# Mutating a nanobody against a Pseudomonas DUF1652 protein

The target, a DUF1652 domain-containing protein from Pseudomonas: MNMKQIAGLFEDFIPSYECHASPGAQGSITLQFDSRVTSDAHFTIQGITPERLANEQRILEISQTLQDEFALVRAGLHRKPHV

The starting nanobody, numbered sequentially: EVQLLESGGGLVQAGDSLRLSCAASGRILSTNPMGWFRQAPGKEREFVAAISLDGSSTYYADSVKGRFTISRDNAKNTVYLQMNSLKPEDTAIYYCAALLFFSSNVRYSERLADYWGQGTQVTVSS

In silico complex, binder last:
């Protein structure tokens, strides 16, 4: 599975983000997610082993984890204004 | 299977320093970003620090930023946590973890780690 195929699947599973996949350190993969909805939501995910991205099912599994983490970070960005 | 083993914990007084070590077996450091988590009595395990696969980037929980430093020595297959200016609220079991990925903009939960060490106790008295 090449980088464009990997990025395309992430965009299918996380449609609110653009995804760019590139080679990382030591044979790992780097993913860059940029929100289509807001210009201030960007996530760089480094050091993912190729085995975790080997097929659609594995990409679905990690995409669910990433969605949860992106939502938690965004919830922290919109916390109560008295902070 | 890959094993992680923490050491260097102990009983210290507030204001003291400690350095924790995490020895990895196998090829864990060549394939995983690494992190430290801690668990205080009655609390969930929480993120402390992470270091990227090649060691070029680090990320810290707000509660330890400026006091703790994570580092790695790939030649010795070891990850370190230097803990300075320790406070009683730093009292916890400290766990070394092999992470799924590194990011400087993610809340790390327990599910983001593949492998865990057994933990080392750090107790900071006032």
């Amino acid at each position: 599975m090449n980088m464009k195929q990997i990025a395309g699947l992430f965009e299918d599973f996380i449609p609110s983000y653009e995804c760019h996949a590139s080679p990382g350190a030591q044979g790992s993969i780097t993913l860059q997610f940029d929100s289509r909805v807001t210009s201030d939501a960007h996530f760089t995910i480094q050091g993912i082993t190729p085995e975790r991205l080997a097929n659609e099912q594995r990409i679905l599994e990690i995409s669910q984890t990433l969605q949860d983490e992106f939502a938690l970070v965004r919830a922290g960005l919109h916390r109560k204004p008295h902070v | 299977e890959v094993q992680l083993l923490e050491s260097g914990g102990g009983l210290v007084q507030a204001g003291d320093s400690l350095r924790l070590s995490c020895a990895a077996s196998g090829r864990i450091l060549s394939t995983n970003p690494m992190g430290w988590f801690r668990q205080a009595p009655g609390k969930e395990r929480e993120f402390v620090a992470a270091i990227s696969l090649d060691g070029s980037s680090t990320y810290y929980a707000d509660s330890v930023k400026g006091r703790f430093t994570i580092s790695r020595d790939n030649a010795k297959n070891t990850v370190y946590l230097q803990m300075n200016s320790l406070k009683p609220e730093d009292t916890a079991i400290y766990y070394c973890a092999a992470l799924l990925f590194f990011s400087s903009n993610v809340r790390y939960s327990e599910r983001l780690a593949d492998y865990w060490g057994q933990g080392t106790q750090v107790t900071v008295s006032s």

Every structure and effect on binding described here comes from computation, not experiment.

## Step 1: S52N, N105D, R107G

Would the S52N/N105D/R107G variant outcompete the starting nanobody? Yes, it is predicted to, and it becomes the working design. In the binder's CDR3 loop, residue 105 stays against target F43 but moves its hydrogen bond from the backbone of H42 to that of T44. G107 sheds a long, charged side chain that only grazed the target, while N52 brushes target Q46 and G47. No mutation can take sole credit.

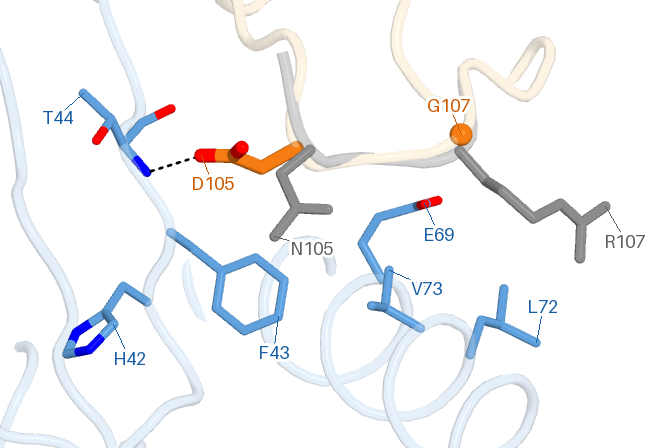
N105D and R107G near target F43, T44 and E69, with old side chains gray, new ones orange and target residues blue. The close-ups each come from a single predicted structure, whose polar contacts are dashed; a bond that most other predictions lack is treated as absent in the text.

## Step 2: N32Y, F101I

Do N32Y and F101I leave binding intact? Yes, and predicted binding improves, so both carry forward. I101 keeps the phenylalanine's contacts with target I45 and L66 and adds I48, suggesting that a branched side chain suits this hydrophobic patch. Binder Y108 gains a backbone hydrogen bond to target E69. Residue 32 makes no stable contact before or after.

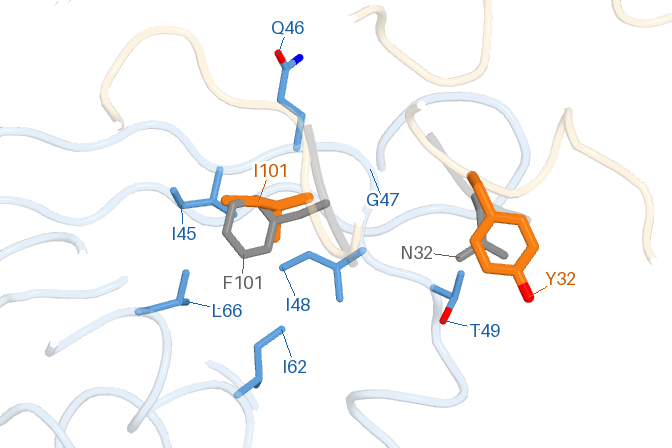
F101I and N32Y, with target I45, I48 and L66.

## Step 3: L100V, Y108H

Would L100V and Y108H hurt how this binder sticks? Yes, they're predicted to hurt badly. In the working design, L100 rests against target R52 and Y108's backbone bonds to target E69. Valine may be too short, but the variant cannot be placed reliably, so its contacts are unknown.

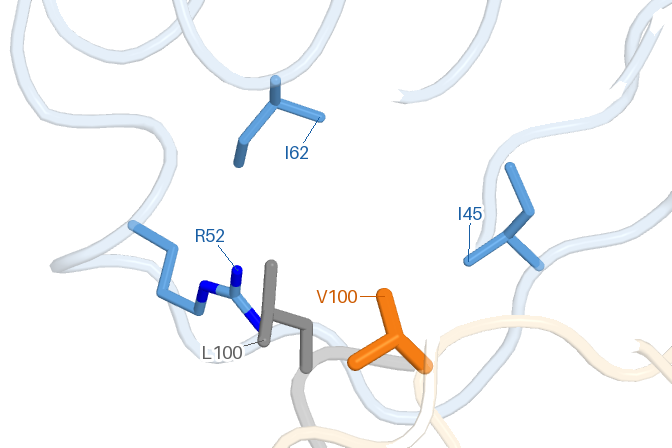
L100V, with target I45, R52 and I62.

## Step 4: L53F, D105N

If we swap in L53F and D105N, does the binder hold on differently? Yes, its modelled hold is much weaker, with no convincing bound arrangement. A bulky ring replaces the leucine lying against target Q26 and G47, and residue 105 loses its charge beside target T44. Either could be responsible.

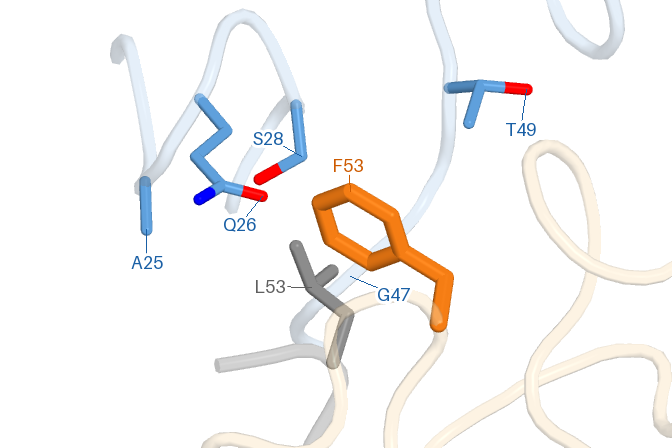
L53F, with target A25, Q26 and G47.

## Step 5: L53F, S104G

Should the L53F/S104G variant bind worse than the working design? Yes, far worse, by prediction. F53 contacts target A25 and Q26 but leaves G47, and G104 loses serine's faint touch on target K80. The binder shifts, reaching target P81 while giving up the bond from Y108 to target E69. The ring may fit poorly, or glycine may loosen the loop.

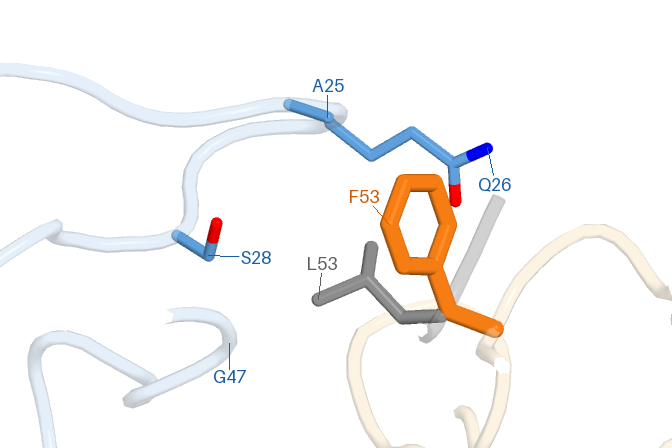
L53F, with target A25, Q26, S28 and G47.

## Step 6: S30D, S109Y, R111G

Would the S30D/S109Y/R111G variant outcompete the working design? No, it is expected to lose heavily, and no dependable complex emerges. S30 only skims target Q26, but S109 hydrogen-bonds to target E69 and R111 forms a salt bridge with target D68. Replacing these partners of an acidic helix is a plausible cause.

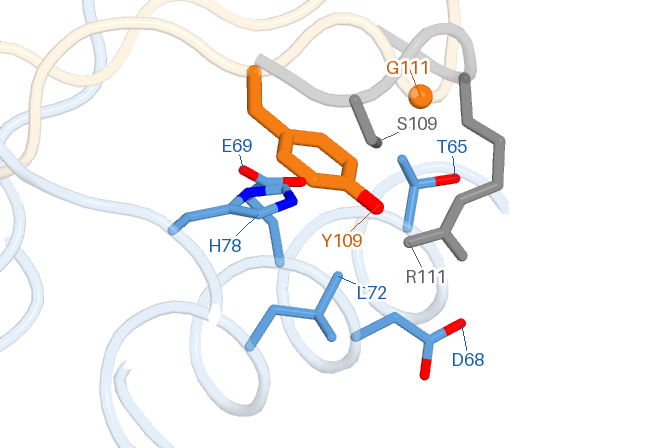
S109Y and R111G laid onto the working design's pose, with target D68 and E69.

## Step 7: L100Y, D105V, D114E

Do L100Y, D105V and D114E leave binding intact? No, predicted binding suffers severely, and the binder's placement is uncertain. Valine's side chain cannot reproduce D105's hydrogen bond to target T44. The other mutations enlarge the residues meeting target R52: L100, which leans on it, and D114, which pairs with its charge.

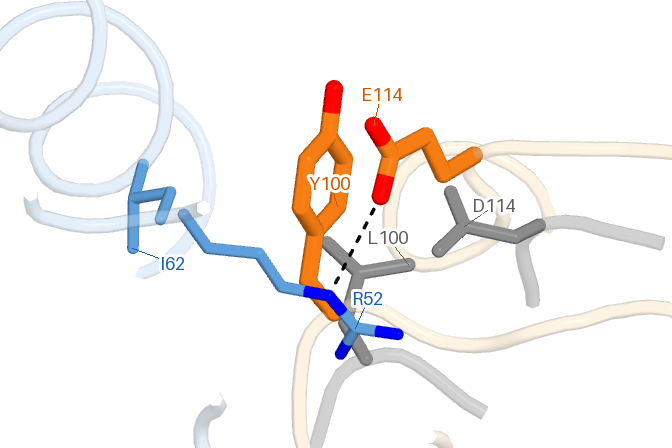
L100Y and D114E, with target R52 and I62.

## Step 8: D54L, S109Q

Would D54L and S109Q hurt the binder's grip? Yes, a large loss is predicted, with no trustworthy structure to inspect. Leucine puts a greasy group where D54 meets target A25 and Q26. Glutamine can form hydrogen bonds, but may be too long to copy serine's bond to target E69.

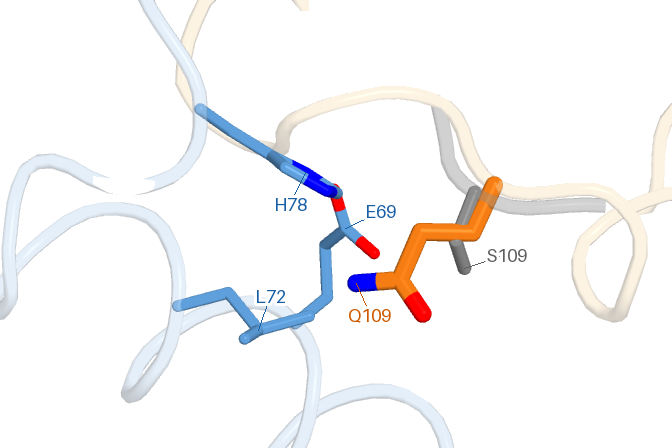
S109Q laid onto the working design's pose, with target E69, L72 and H78.

## Step 9: L100F, D105N

With L100F and D105N swapped in, does the binder hold on differently? Yes, it is predicted to hold far less well. F100 keeps target R52 and adds I62, while N105 bonds to the backbone of target H42 instead of T44. Undoing the earlier switch may matter, though the larger ring could also be at fault.

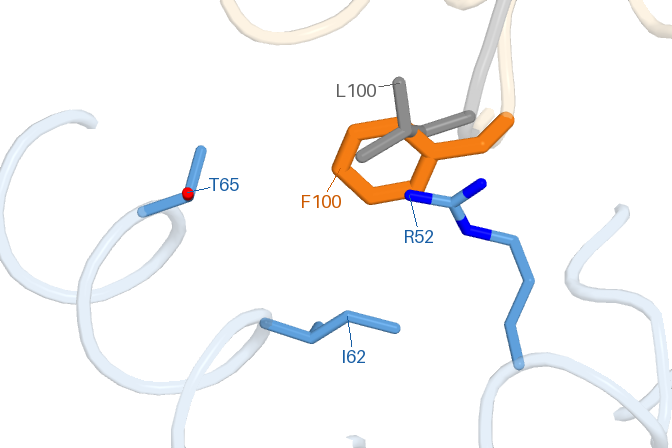
L100F, with target R52, I62 and T65.

## Step 10: L100I, R111L, D114A

Should the L100I/R111L/D114A variant bind worse? Yes, computed binding is far worse, and the new contacts are unresolved. L111 cannot form arginine's salt bridge with target D68, nor A114 aspartate's with target R52, and I100 reshapes another neighbor of R52. These effects cannot be separated here.

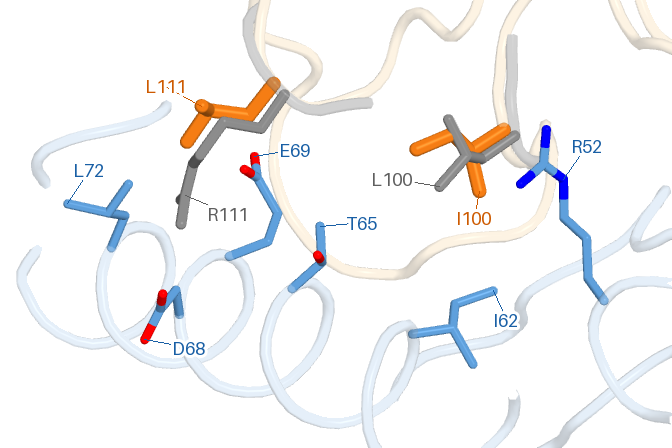
L100I and R111L laid onto the working design's pose, with target R52 and D68.

## Step 11: S103D, V106H

Would the S103D/V106H variant beat the working design to the target? No, it is predicted to fall far behind, without a clear way to dock. S103 bonds to the backbone of target T44 and sits against I45, where a charge may be unwelcome. Histidine may crowd the spot where V106 meets target E69.

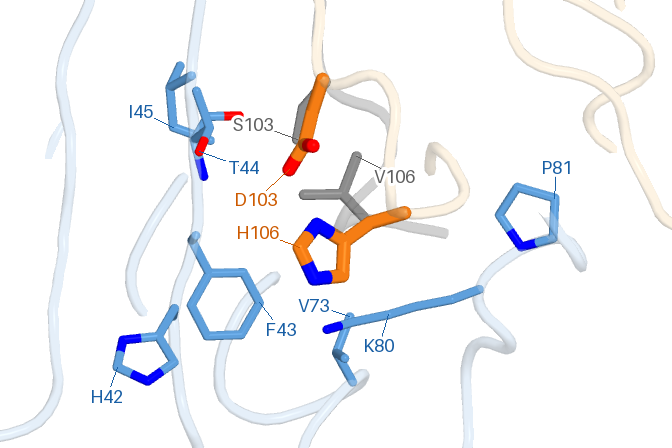
V106H and S103D laid onto the working design's pose, with target F43, T44 and I45.

## Step 12: N52T, F102I, S104I

Does binding survive N52T, F102I and S104I intact? No, it drops sharply in the prediction, leaving no reliable complex. Binder N52 and S104 make only glancing contacts, but F102 lies against target Q46 and pairs with it backbone to backbone. Isoleucine could keep that bond in principle, so side-chain shape may be the issue.

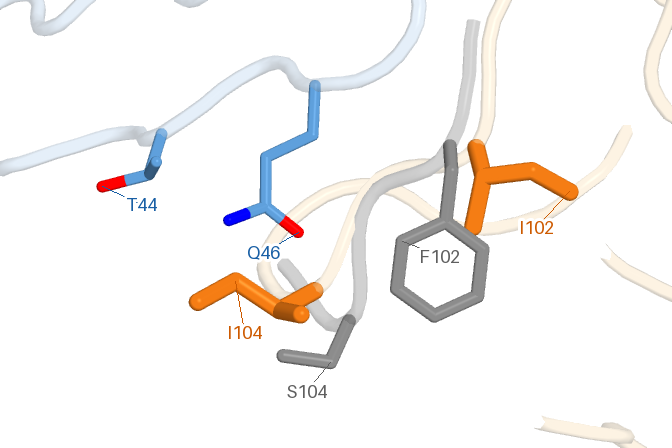
F102I and S104I, with target T44 and Q46.

## Step 13: S104E, V106G

Would S104E and V106G hurt binding? Yes, they're predicted to hurt greatly. E104 trades a light touch on target K80 for others on T44 and Q46, while G106 loses valine's packing against target E69. Binder S103 also loses its bond to target T44, suggesting a less well seated loop.

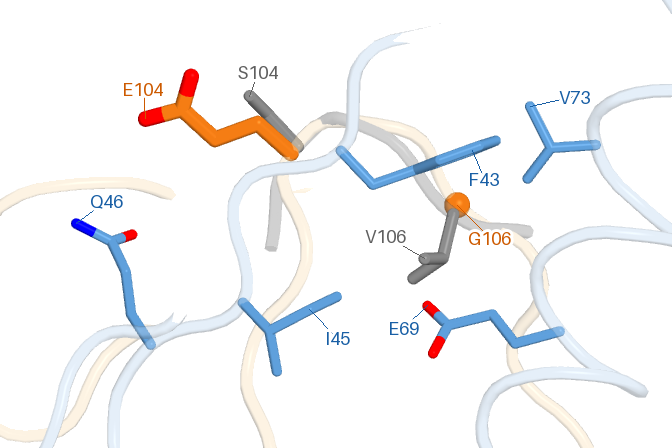
V106G and S104E, with target Q46, E69 and V73.

## Step 14: S30T, L53V, D114R

Does swapping in S30T, L53V and D114R change the binder's hold? Yes, the modelled hold weakens considerably. T30 grazes target T49 instead of Q26, and the shorter V53 keeps target G47 but loses Q26. R114 no longer engages target R52, possibly because like charges repel. Binder I101 also loses target I48, and Y108 its bond to target E69.

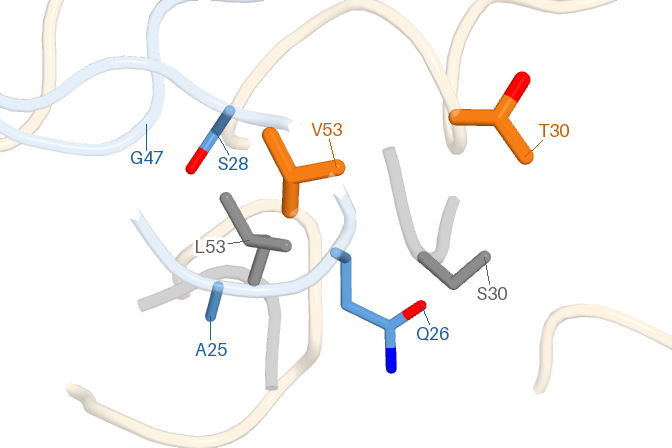
L53V and S30T, with target A25, Q26 and G47.

## Step 15: L53I, V106L

Should the L53I/V106L variant bind worse than the working design? Yes, it is predicted to bind worse. L106 extends beyond target E69 to F43, I45 and F70, but I53 exchanges target G47 for A25, and binder Y108 loses its bond to E69. The extra hydrophobic contact may come at the expense of backbone fit.

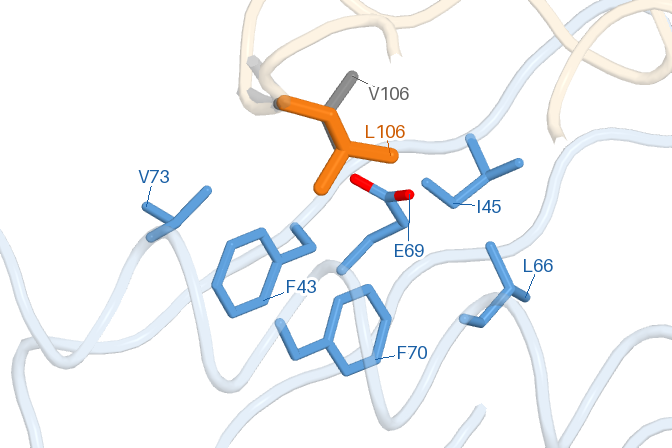
V106L, with target F43, I45, E69 and F70.

## Step 16: S30P, D114S

Would the S30P/D114S variant outcompete the working design? Yes, it is expected to, and both mutations are kept. P30 brushes target Q26 just as serine did, while S114 gives up the salt bridge to target R52, which appears dispensable here. Proline might stiffen CDR1, but these contacts don't explain the gain.

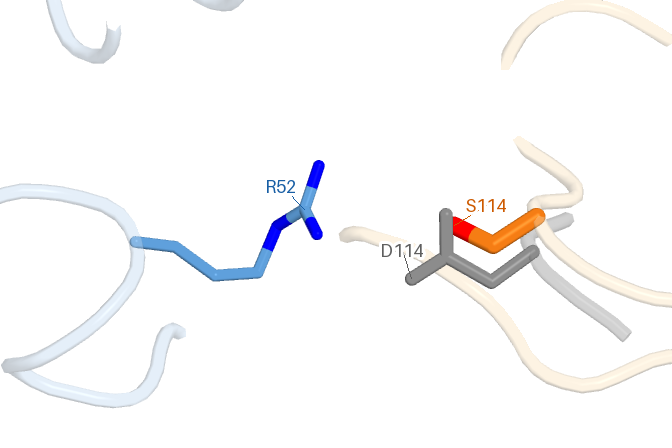
D114S, with target R52.

## Step 17: N52I, Y108I, S109Q

Do N52I, Y108I and S109Q leave binding intact? No, predicted binding is badly impaired, and the bound geometry is unclear. Binder N52 only skirts target Q46 and G47, whereas Y108 bonds to target E69 through its backbone, and S109 through both backbone and side chain. Disturbing that network is a reasonable suspect.

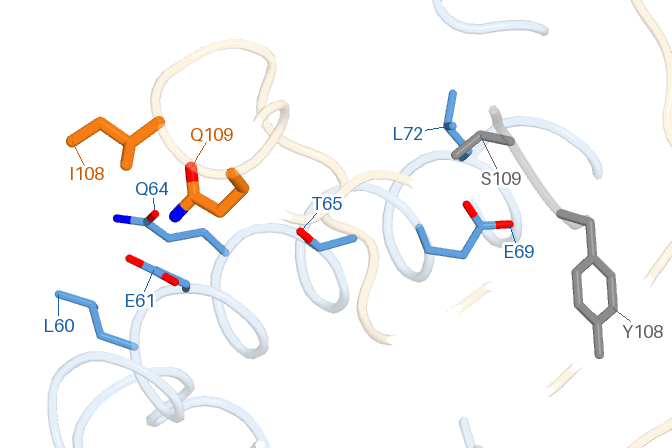
S109Q and Y108I laid onto the working design's pose, with target T65, E69 and L72.

## What this target wants

The best design comes from step 16. It carries S30P, N32Y, S52N, F101I, N105D, R107G and D114S, and is predicted to bind far better than the start.

Its sequence: EVQLLESGGGLVQAGDSLRLSCAASGRILPTYPMGWFRQAPGKEREFVAAINLDGSSTYYADSVKGRFTISRDNAKNTVYLQMNSLKPEDTAIYYCAALLIFSSDVGYSERLASYWGQGTQVTVSS

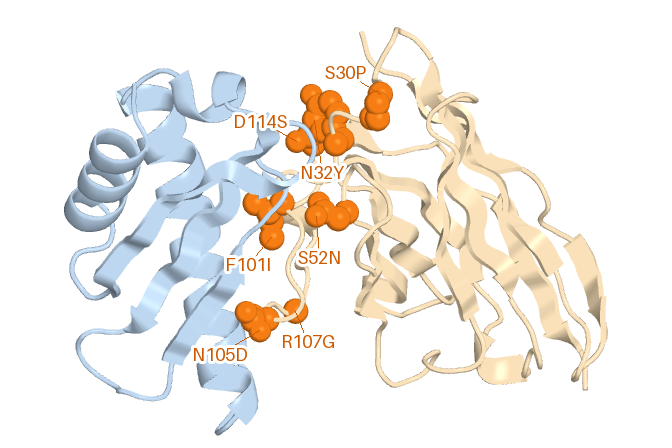
The final complex, with the target pale blue, the binder pale orange and side chains that differ from the start as orange spheres.

The predictions favor a CDR3 that grips both a target strand and a helix. Along the strand, they favor hydrophobic I101 against target I45 and nearby I48, aromatic F102 paired with target Q46, and small, polar S103 and D105 bonding to the backbone of target T44.

At the helix, they favor compact V106 against target E69, which also takes hydrogen bonds from the backbone of binder residues 107 to 109 and the hydroxyl of S109. Positive R111 complements target D68. In CDR2, leucine at 53 spans target Q26 and G47, with D54 against target A25 and Q26.

The predictions disfavor variants that enlarge binder S109, remove R111's charge, or replace L53, L100, D105 or V106, even when contacts are added. Because the mutations all come in groups, each single-position preference remains an inference.